The target is an N-acetyltransferase domain-containing protein from bacteria.

Target sequence: MQLVYPSEEYRLAFERFYDDFVNHDKENASYYEGGKKNFDRYIQSLIDESNGVNLPEGYVPCHHYWLVDSSQEILGVIRIRHNINTPFLSHEAGHIGYDIAPRFRGQGYGKAMLKLALPKACQLGIATALITADEDNIASRTVIEHNGGQLDKIVQGKVFQYPIARYWVDCCC

Starting minibinder sequence: SEEKKAAALLLIQAVEIAEERGRIKRSTADKLRERLLEVYRSPDDDHEEFLSFVRKFLANGIRSNN

Structure prediction before any mutation:
Amino acid sequence: MQLVYPSEEYRLAFERFYDDFVNHDKENASYYEGGKKNFDRYIQSLIDESNGVNLPEGYVPCHHYWLVDSSQEILGVIRIRHNINTPFLSHEAGHIGYDIAPRFRGQGYGKAMLKLALPKACQLGIATALITADEDNIASRTVIEHNGGQLDKIVQGKVFQYPIARYWVDCCC
Amino acid sequence: SEEKKAAALLLIQAVEIAEERGRIKRSTADKLRERLLEVYRSPDDDHEEFLSFVRKFLANGIRSNN
């Protein structure tokens, strides 16, 4: 099980990943729809984000990784923003976002994926990552805490208006 | 004004995160980003009704797992 850069070799695996979302988590499926419509353009857009080019206004540079198993299935995805130098990112969103394909949830893959991502964050110059989760999102908080996350505080989100747990995670540079 | 531009940029980032977390559909996110960019680029400061709408819309979104 390893983190890989998104690439064209995973086209068929991505189709299965997208279909898993369509069938089992329709609300989150729309996020990946661009990869279904035009996979080559989608891959290029992820590469562009990592290089800080062609970014939508307000976006920061961001690396994307896919967690793949020995069968070449995409188990999950994780994003690492190069910085959180805006009020929204530094208050309630953080450096790292991730998701696990619906059929693979509840099996420890989130914990494993974040563990593999911390060295990647270090390579991007992030010694301590901010990772946030809604206060009542026990699953996400468990993933963060398993990876050594230290609770900073619970804040009221200014945009999403929920209590948000903020964690600092040592990337072990 | 600089306050209007800062508010628009903050909401553009919030739309990105809302889409990531499954709180809004990509088609909705695309529409909101486009209109927020118009606000950002506009020399006019009378966009508060729309900015207030986006804040309320995002505040009421469905929460999802990370």

All structures and effects on binding described here are computed predictions, not measurements.

With p.Ile17Val in place in the binder's first helix, predicted binding rises. Valine keeps the branched, hydrophobic character of isoleucine and rests against the same target residues, Phe88, Ala93 and Phe160. Elsewhere, binder Gly61 loses a backbone hydrogen bond to target Tyr162, and binder Arg63 its salt bridges to target Asp134 and Asp136. These contacts do not explain the gain. The design becomes the incumbent, the best so far and the basis for further changes.

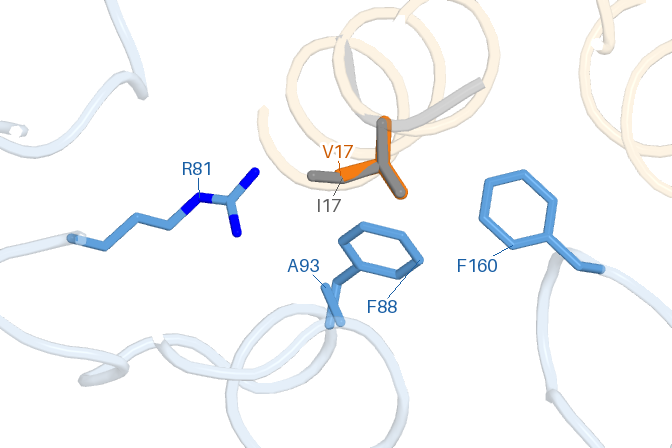
The p.Ile17Val change beside target Arg81, Phe88, Ala93 and Phe160, with the old side chain gray, the new one orange and target residues blue. In every panel, a dashed line is a polar contact in that particular model; the text follows the consensus of the predictions, so the two can differ.

The p.Ala14Lys + p.Leu37Val design is predicted to reduce affinity sharply. In the incumbent, Ala14 of the first helix sits against target Phe88 and Val159, and Leu37 of the second against target Glu57. The variant cannot be placed reliably on the target. A long, charged lysine may fit poorly on that hydrophobic patch, but its effect cannot be separated from the shortening at position 37.

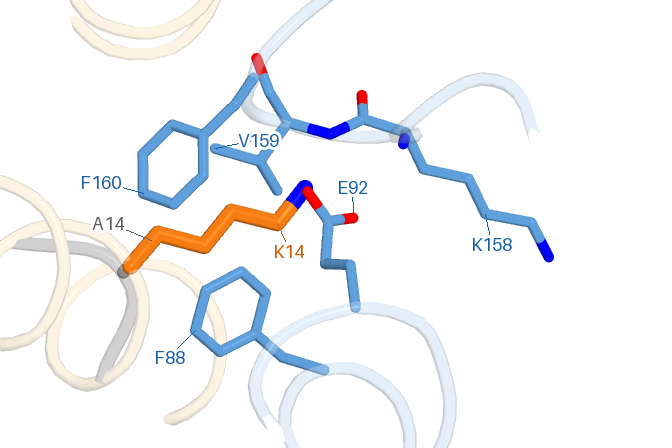
The p.Ala14Lys change, laid onto the earlier pose, with target Phe88, Glu92, Val159 and Phe160.

Introducing p.Leu58Val is expected to lower binding greatly. Leu58, in the binder's third helix, touches target Val159, and with valine there no dependable bound arrangement emerges. The shorter side chain probably lacks the reach for this hydrophobic contact, so leucine stays.

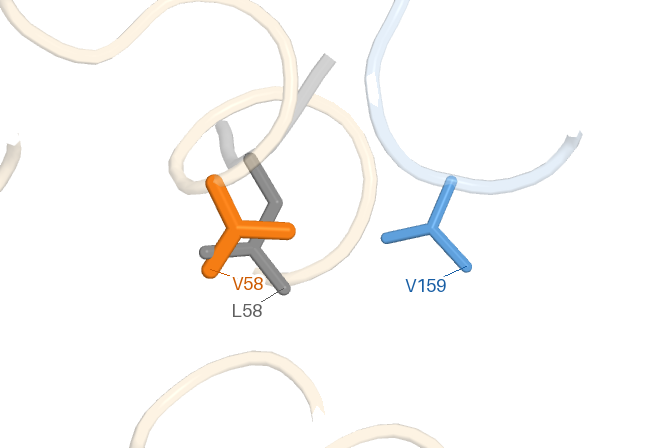
The p.Leu58Val change beside target Val159.

With p.Gln13Leu + p.Arg21Ser in the first helix, modelled binding falls steeply. Binder Gln13 hydrogen-bonds to target Thr86 and the Gly58 backbone while lying against Thr86, Phe88 and Leu89, and binder Arg21 hydrogen-bonds to target Thr132. The variant has no well-defined position on the target. A leucine side chain cannot form hydrogen bonds and serine is far shorter than arginine, so either change could be responsible.

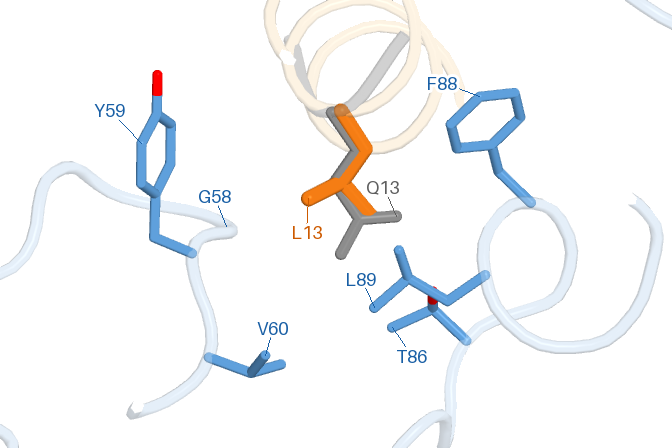
The p.Gln13Leu change, laid onto the earlier pose, with target Gly58, Thr86, Phe88 and Leu89.

In the computed complex, p.Glu19Leu is a strongly affinity-enhancing change. Glu19 of the binder's first helix leans on target Tyr31, whereas leucine covers both Tyr31 and Ser30. Binder Arg26 also gains hydrogen bonds to the backbones of those residues, and binder Arg23 gains one to target Tyr162. A nonpolar side chain plausibly suits the aromatic ring better than a carboxylate, which is costly to withdraw from water. This design becomes the incumbent.

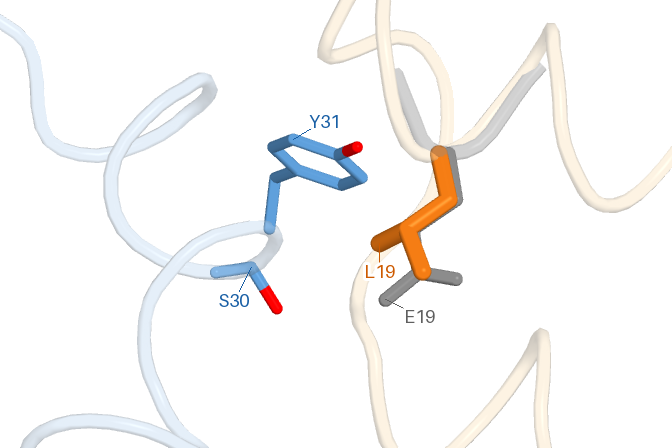
The p.Glu19Leu change beside target Ser30 and Tyr31.

Introducing p.Arg21Lys lowers predicted binding. In the incumbent, Arg21 hydrogen-bonds to target Thr132 and the Ala93 backbone, but lysine only grazes target Asn28. A new hydrogen bond from binder Ser64 to Asn28 does not make up the difference. Since the charge is unchanged, the site appears to need arginine's reach and its broad, hydrogen-donating guanidinium group.

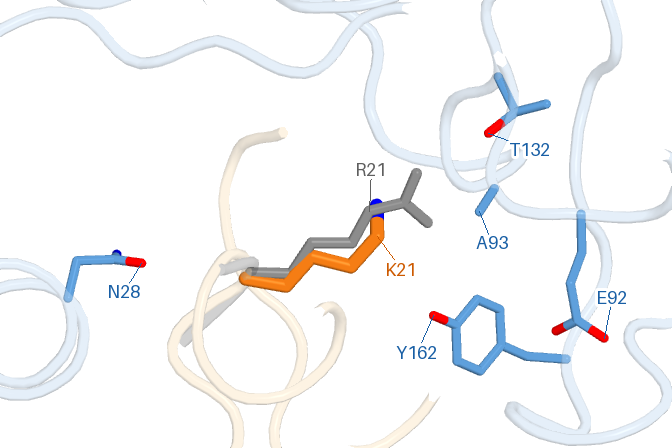
The p.Arg21Lys change with target Asn28, Glu92, Ala93, Thr132 and Tyr162.

With p.Arg55Glu in the third helix, computed binding stays about level. Binder Arg55 merely brushes target Lys158 and Val159, and glutamate makes no lasting contact. The position seems too peripheral for even a charge reversal to matter, and the incumbent is retained.

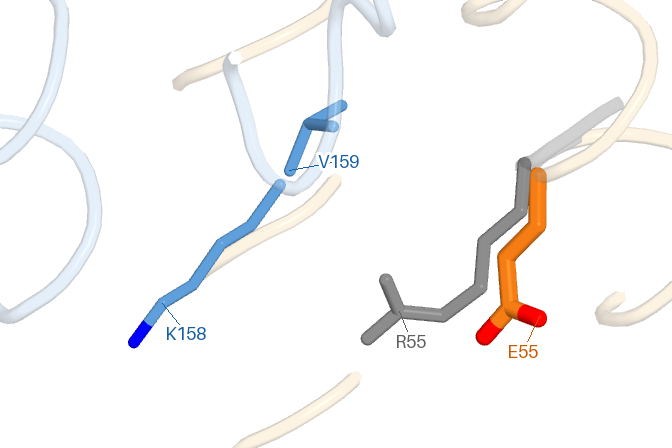
The p.Arg55Glu change near target Lys158 and Val159.

The p.Leu58Tyr design has much lower predicted affinity. The incumbent's Leu58 lies against both Val159 and Phe160 of the target, while tyrosine keeps only Val159. Its larger, rigid ring apparently cannot settle where leucine does. Taken with the valine result, this suggests that the site selects for shape as well as hydrophobicity.

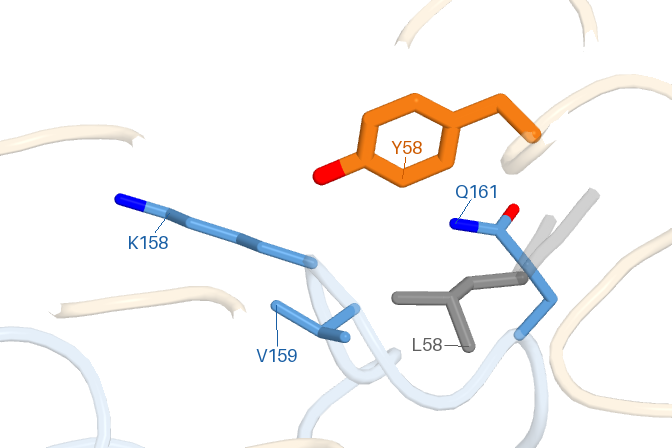
The p.Leu58Tyr change, with the old binder laid onto the new pose, near target Lys158, Val159 and Gln161.

Introducing p.Arg21Ser + p.Ser64Arg is expected to weaken binding severely. Binder Ser64, in the terminal loop, has no stable partner, whereas Arg21 bonds to target Ala93 and Thr132. The variant yields no trustworthy complex. Loss of Arg21 is a plausible cause, given the lysine result, although harm from the new loop arginine cannot be excluded.

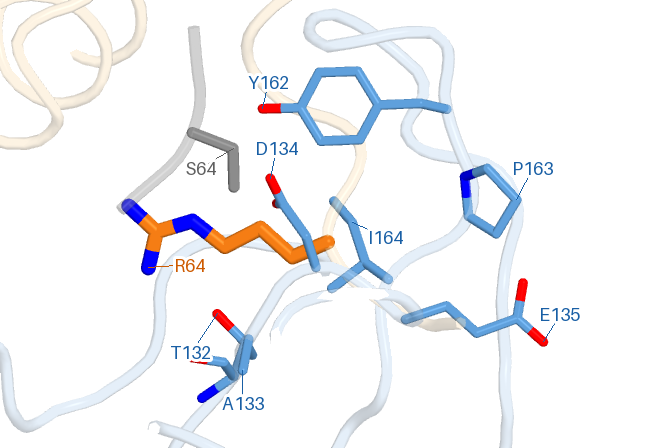
The p.Ser64Arg change, laid onto the earlier pose, near target Thr132, Asp134, Glu135 and Tyr162.

With p.Glu20Ser in place, predicted binding drops far below the incumbent's. Glu20, in the binder's first helix, forms salt bridges with target Arg79 and Arg81 and rests against Tyr31 and Arg79. Serine offers neither the charge nor the length to pair with these arginines, which probably explains why the variant finds no convincing placement.

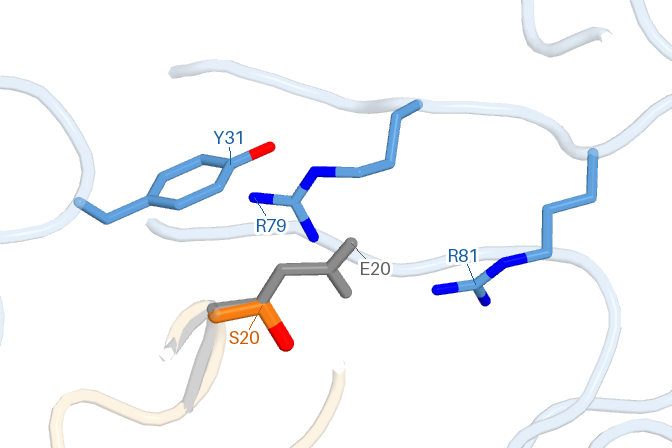
The p.Glu20Ser change, laid onto the earlier pose, with target Tyr31, Arg79 and Arg81.

The p.Leu10Phe + p.Leu19Ala pair is modelled as strongly affinity-reducing. In the incumbent's first helix, Leu10 meets target Phe88, and Leu19 meets target Ser30 and Tyr31. How the variant would sit is uncertain. Phenylalanine may crowd Phe88 and alanine may leave Tyr31 uncovered, but neither change is tested alone.

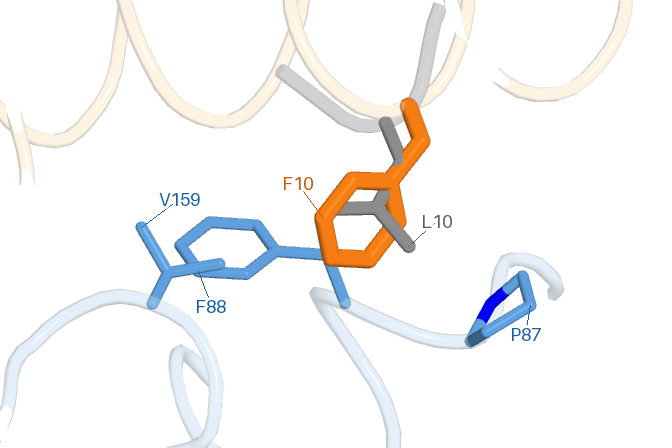
The p.Leu10Phe change beside target Pro87, Phe88 and Val159.

Introducing p.Glu16Gln + p.Asn60Lys raises predicted binding. Glu16 of the binder's first helix lies against target Tyr59, close to the like charge of target Glu49. Glutamine removes that likely repulsion, keeps the packing and adds a hydrogen bond to Tyr59. Binder position 60, in the third helix, makes no persistent contact before or after. The contacts thus point to Gln16, without isolating it, and both changes pass into the new incumbent.

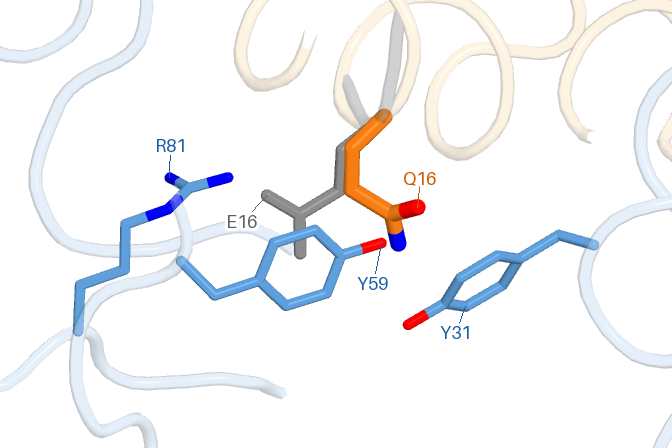
The p.Glu16Gln change with target Tyr31, Tyr59 and Arg81.

With p.Leu58Gly in place, computed binding falls sharply. Removing the side chain abolishes the contacts with target Val159 and Phe160, and neighbouring binder Ala59 no longer rests on target Gln161. Glycine may also loosen the third helix. As with valine and tyrosine, the likely problem is the loss of leucine's fit.

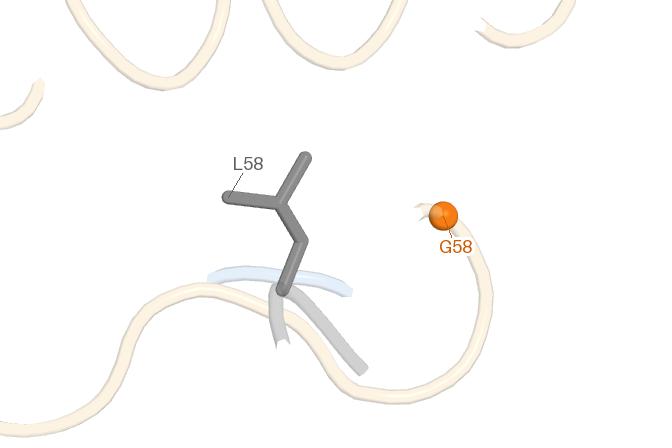
The p.Leu58Gly change, with the old binder laid onto the new pose and no target residue close enough to draw.

In the modelled complex, p.Gln13Ala is an affinity-reducing change. Alanine still touches target Phe88 but gives up the hydrogen bonds to target Gly58 and Thr86 and the packing against Thr86 and Leu89. Binder Ala14 also loses contact with target Val159. Glutamine seems valuable because it serves both the polar and the nonpolar parts of this site.

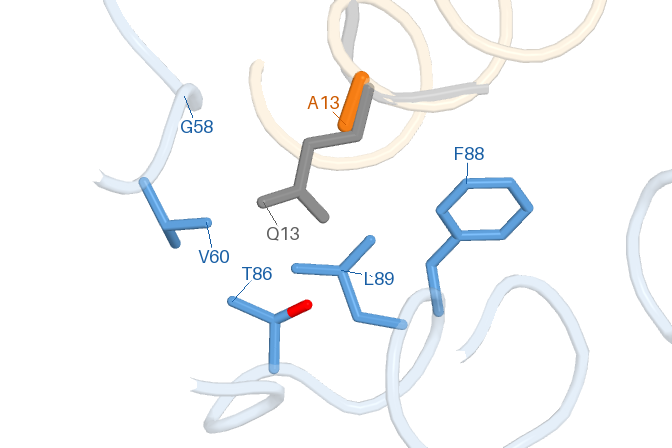
The p.Gln13Ala change with target Gly58, Val60, Thr86, Phe88 and Leu89.

Introducing p.Ser52Ile is expected to leave binding essentially intact. Neither serine nor isoleucine at this position in the binder's third helix engages the target consistently. Added hydrophobic surface presumably brings nothing without a partner, and the change is not carried forward.

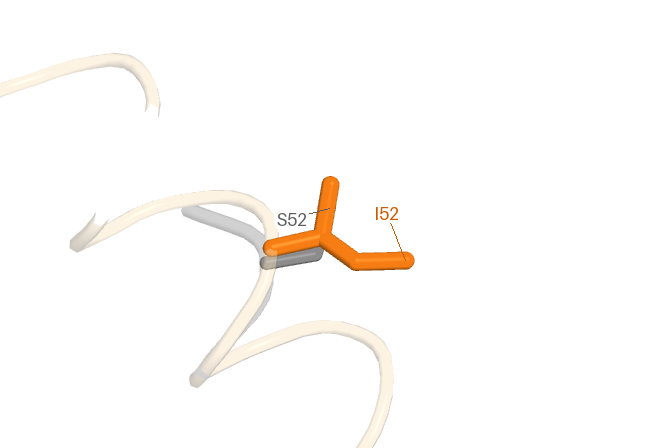
The p.Ser52Ile change, with no target residue close enough to draw.

With p.Glu20Ser made again, now in the incumbent carrying Gln16 and Lys60, predicted binding once more falls steeply. The carboxylate that pairs with target Arg79 and Arg81 is gone, and the bound arrangement is again unresolved. The intervening improvement evidently does not make Glu20 dispensable.

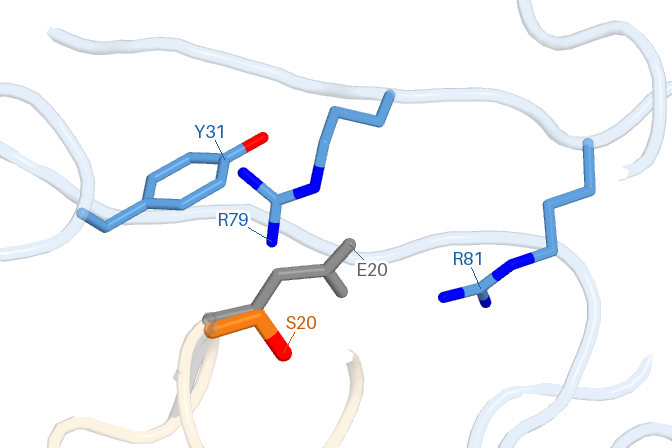
The p.Glu20Ser change beside target Tyr31, Arg79 and Arg81, with the variant laid onto the earlier pose.

The p.Ala14Phe design is computed to have far lower affinity. Phenylalanine touches the same target residues as alanine, namely Phe88, Val159 and Phe160, but binder Leu10 parts from Phe88 and binder Leu58 from Val159. The ring probably acts as a wedge, holding its neighbours off a surface that alanine lets them reach.

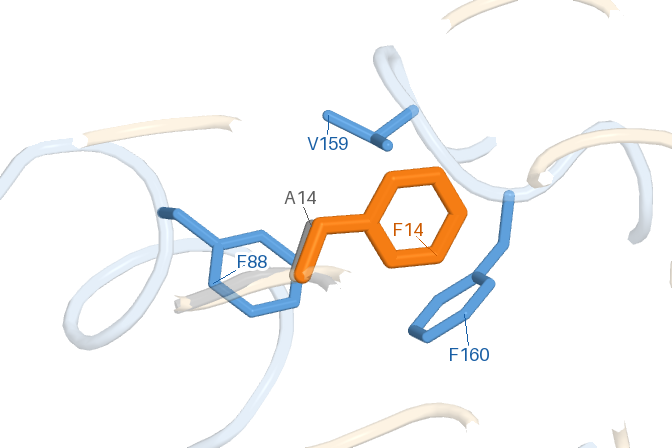
The p.Ala14Phe change beside target Phe88, Val159 and Phe160.

The best design overall carries p.Glu16Gln + p.Ile17Val + p.Glu19Leu + p.Asn60Lys. Its interface is modelled with confidence, and its predicted binding is far better than that of the starting design.

Final sequence: SEEKKAAALLLIQAVQVALERGRIKRSTADKLRERLLEVYRSPDDDHEEFLSFVRKFLAKGIRSNN

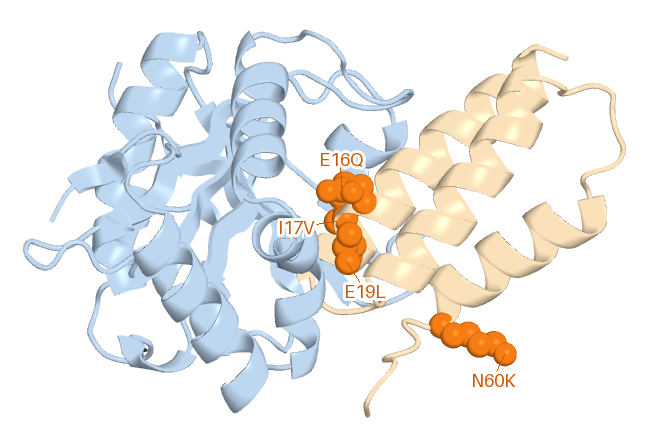
The final complex, with the target pale blue, the binder pale orange and the side chains that differ from the start as orange spheres.

The predictions favor a binder whose first helix carries most of the interface, with support from the third. Against the target's hydrophobic Phe88, Val159 and Phe160, they favor closely fitted nonpolar side chains: a small alanine at binder position 14, valine over isoleucine at 17 and leucine at 58, with Leu10 alongside. Leucine is also preferred to glutamate at 19, against target Ser30 and Tyr31. Among the binder's polar residues, Glu20 supplies the charge for target Arg79 and Arg81, Arg21 reaches target Ala93 and Thr132, and Gln13 bonds to target Gly58 and Thr86. A neutral amide at 16 appears to suit target Tyr59 and nearby Glu49, though that evidence comes from a paired change.

The same predictions argue against bulk at binder position 14, against shrinking Leu58 or exchanging it for tyrosine, and against shortening the polar side chains at 13, 20 and 21, even from arginine to lysine. Positions 52 and 55, which scarcely engage the target, tolerate the changes tried but offer no predicted gain.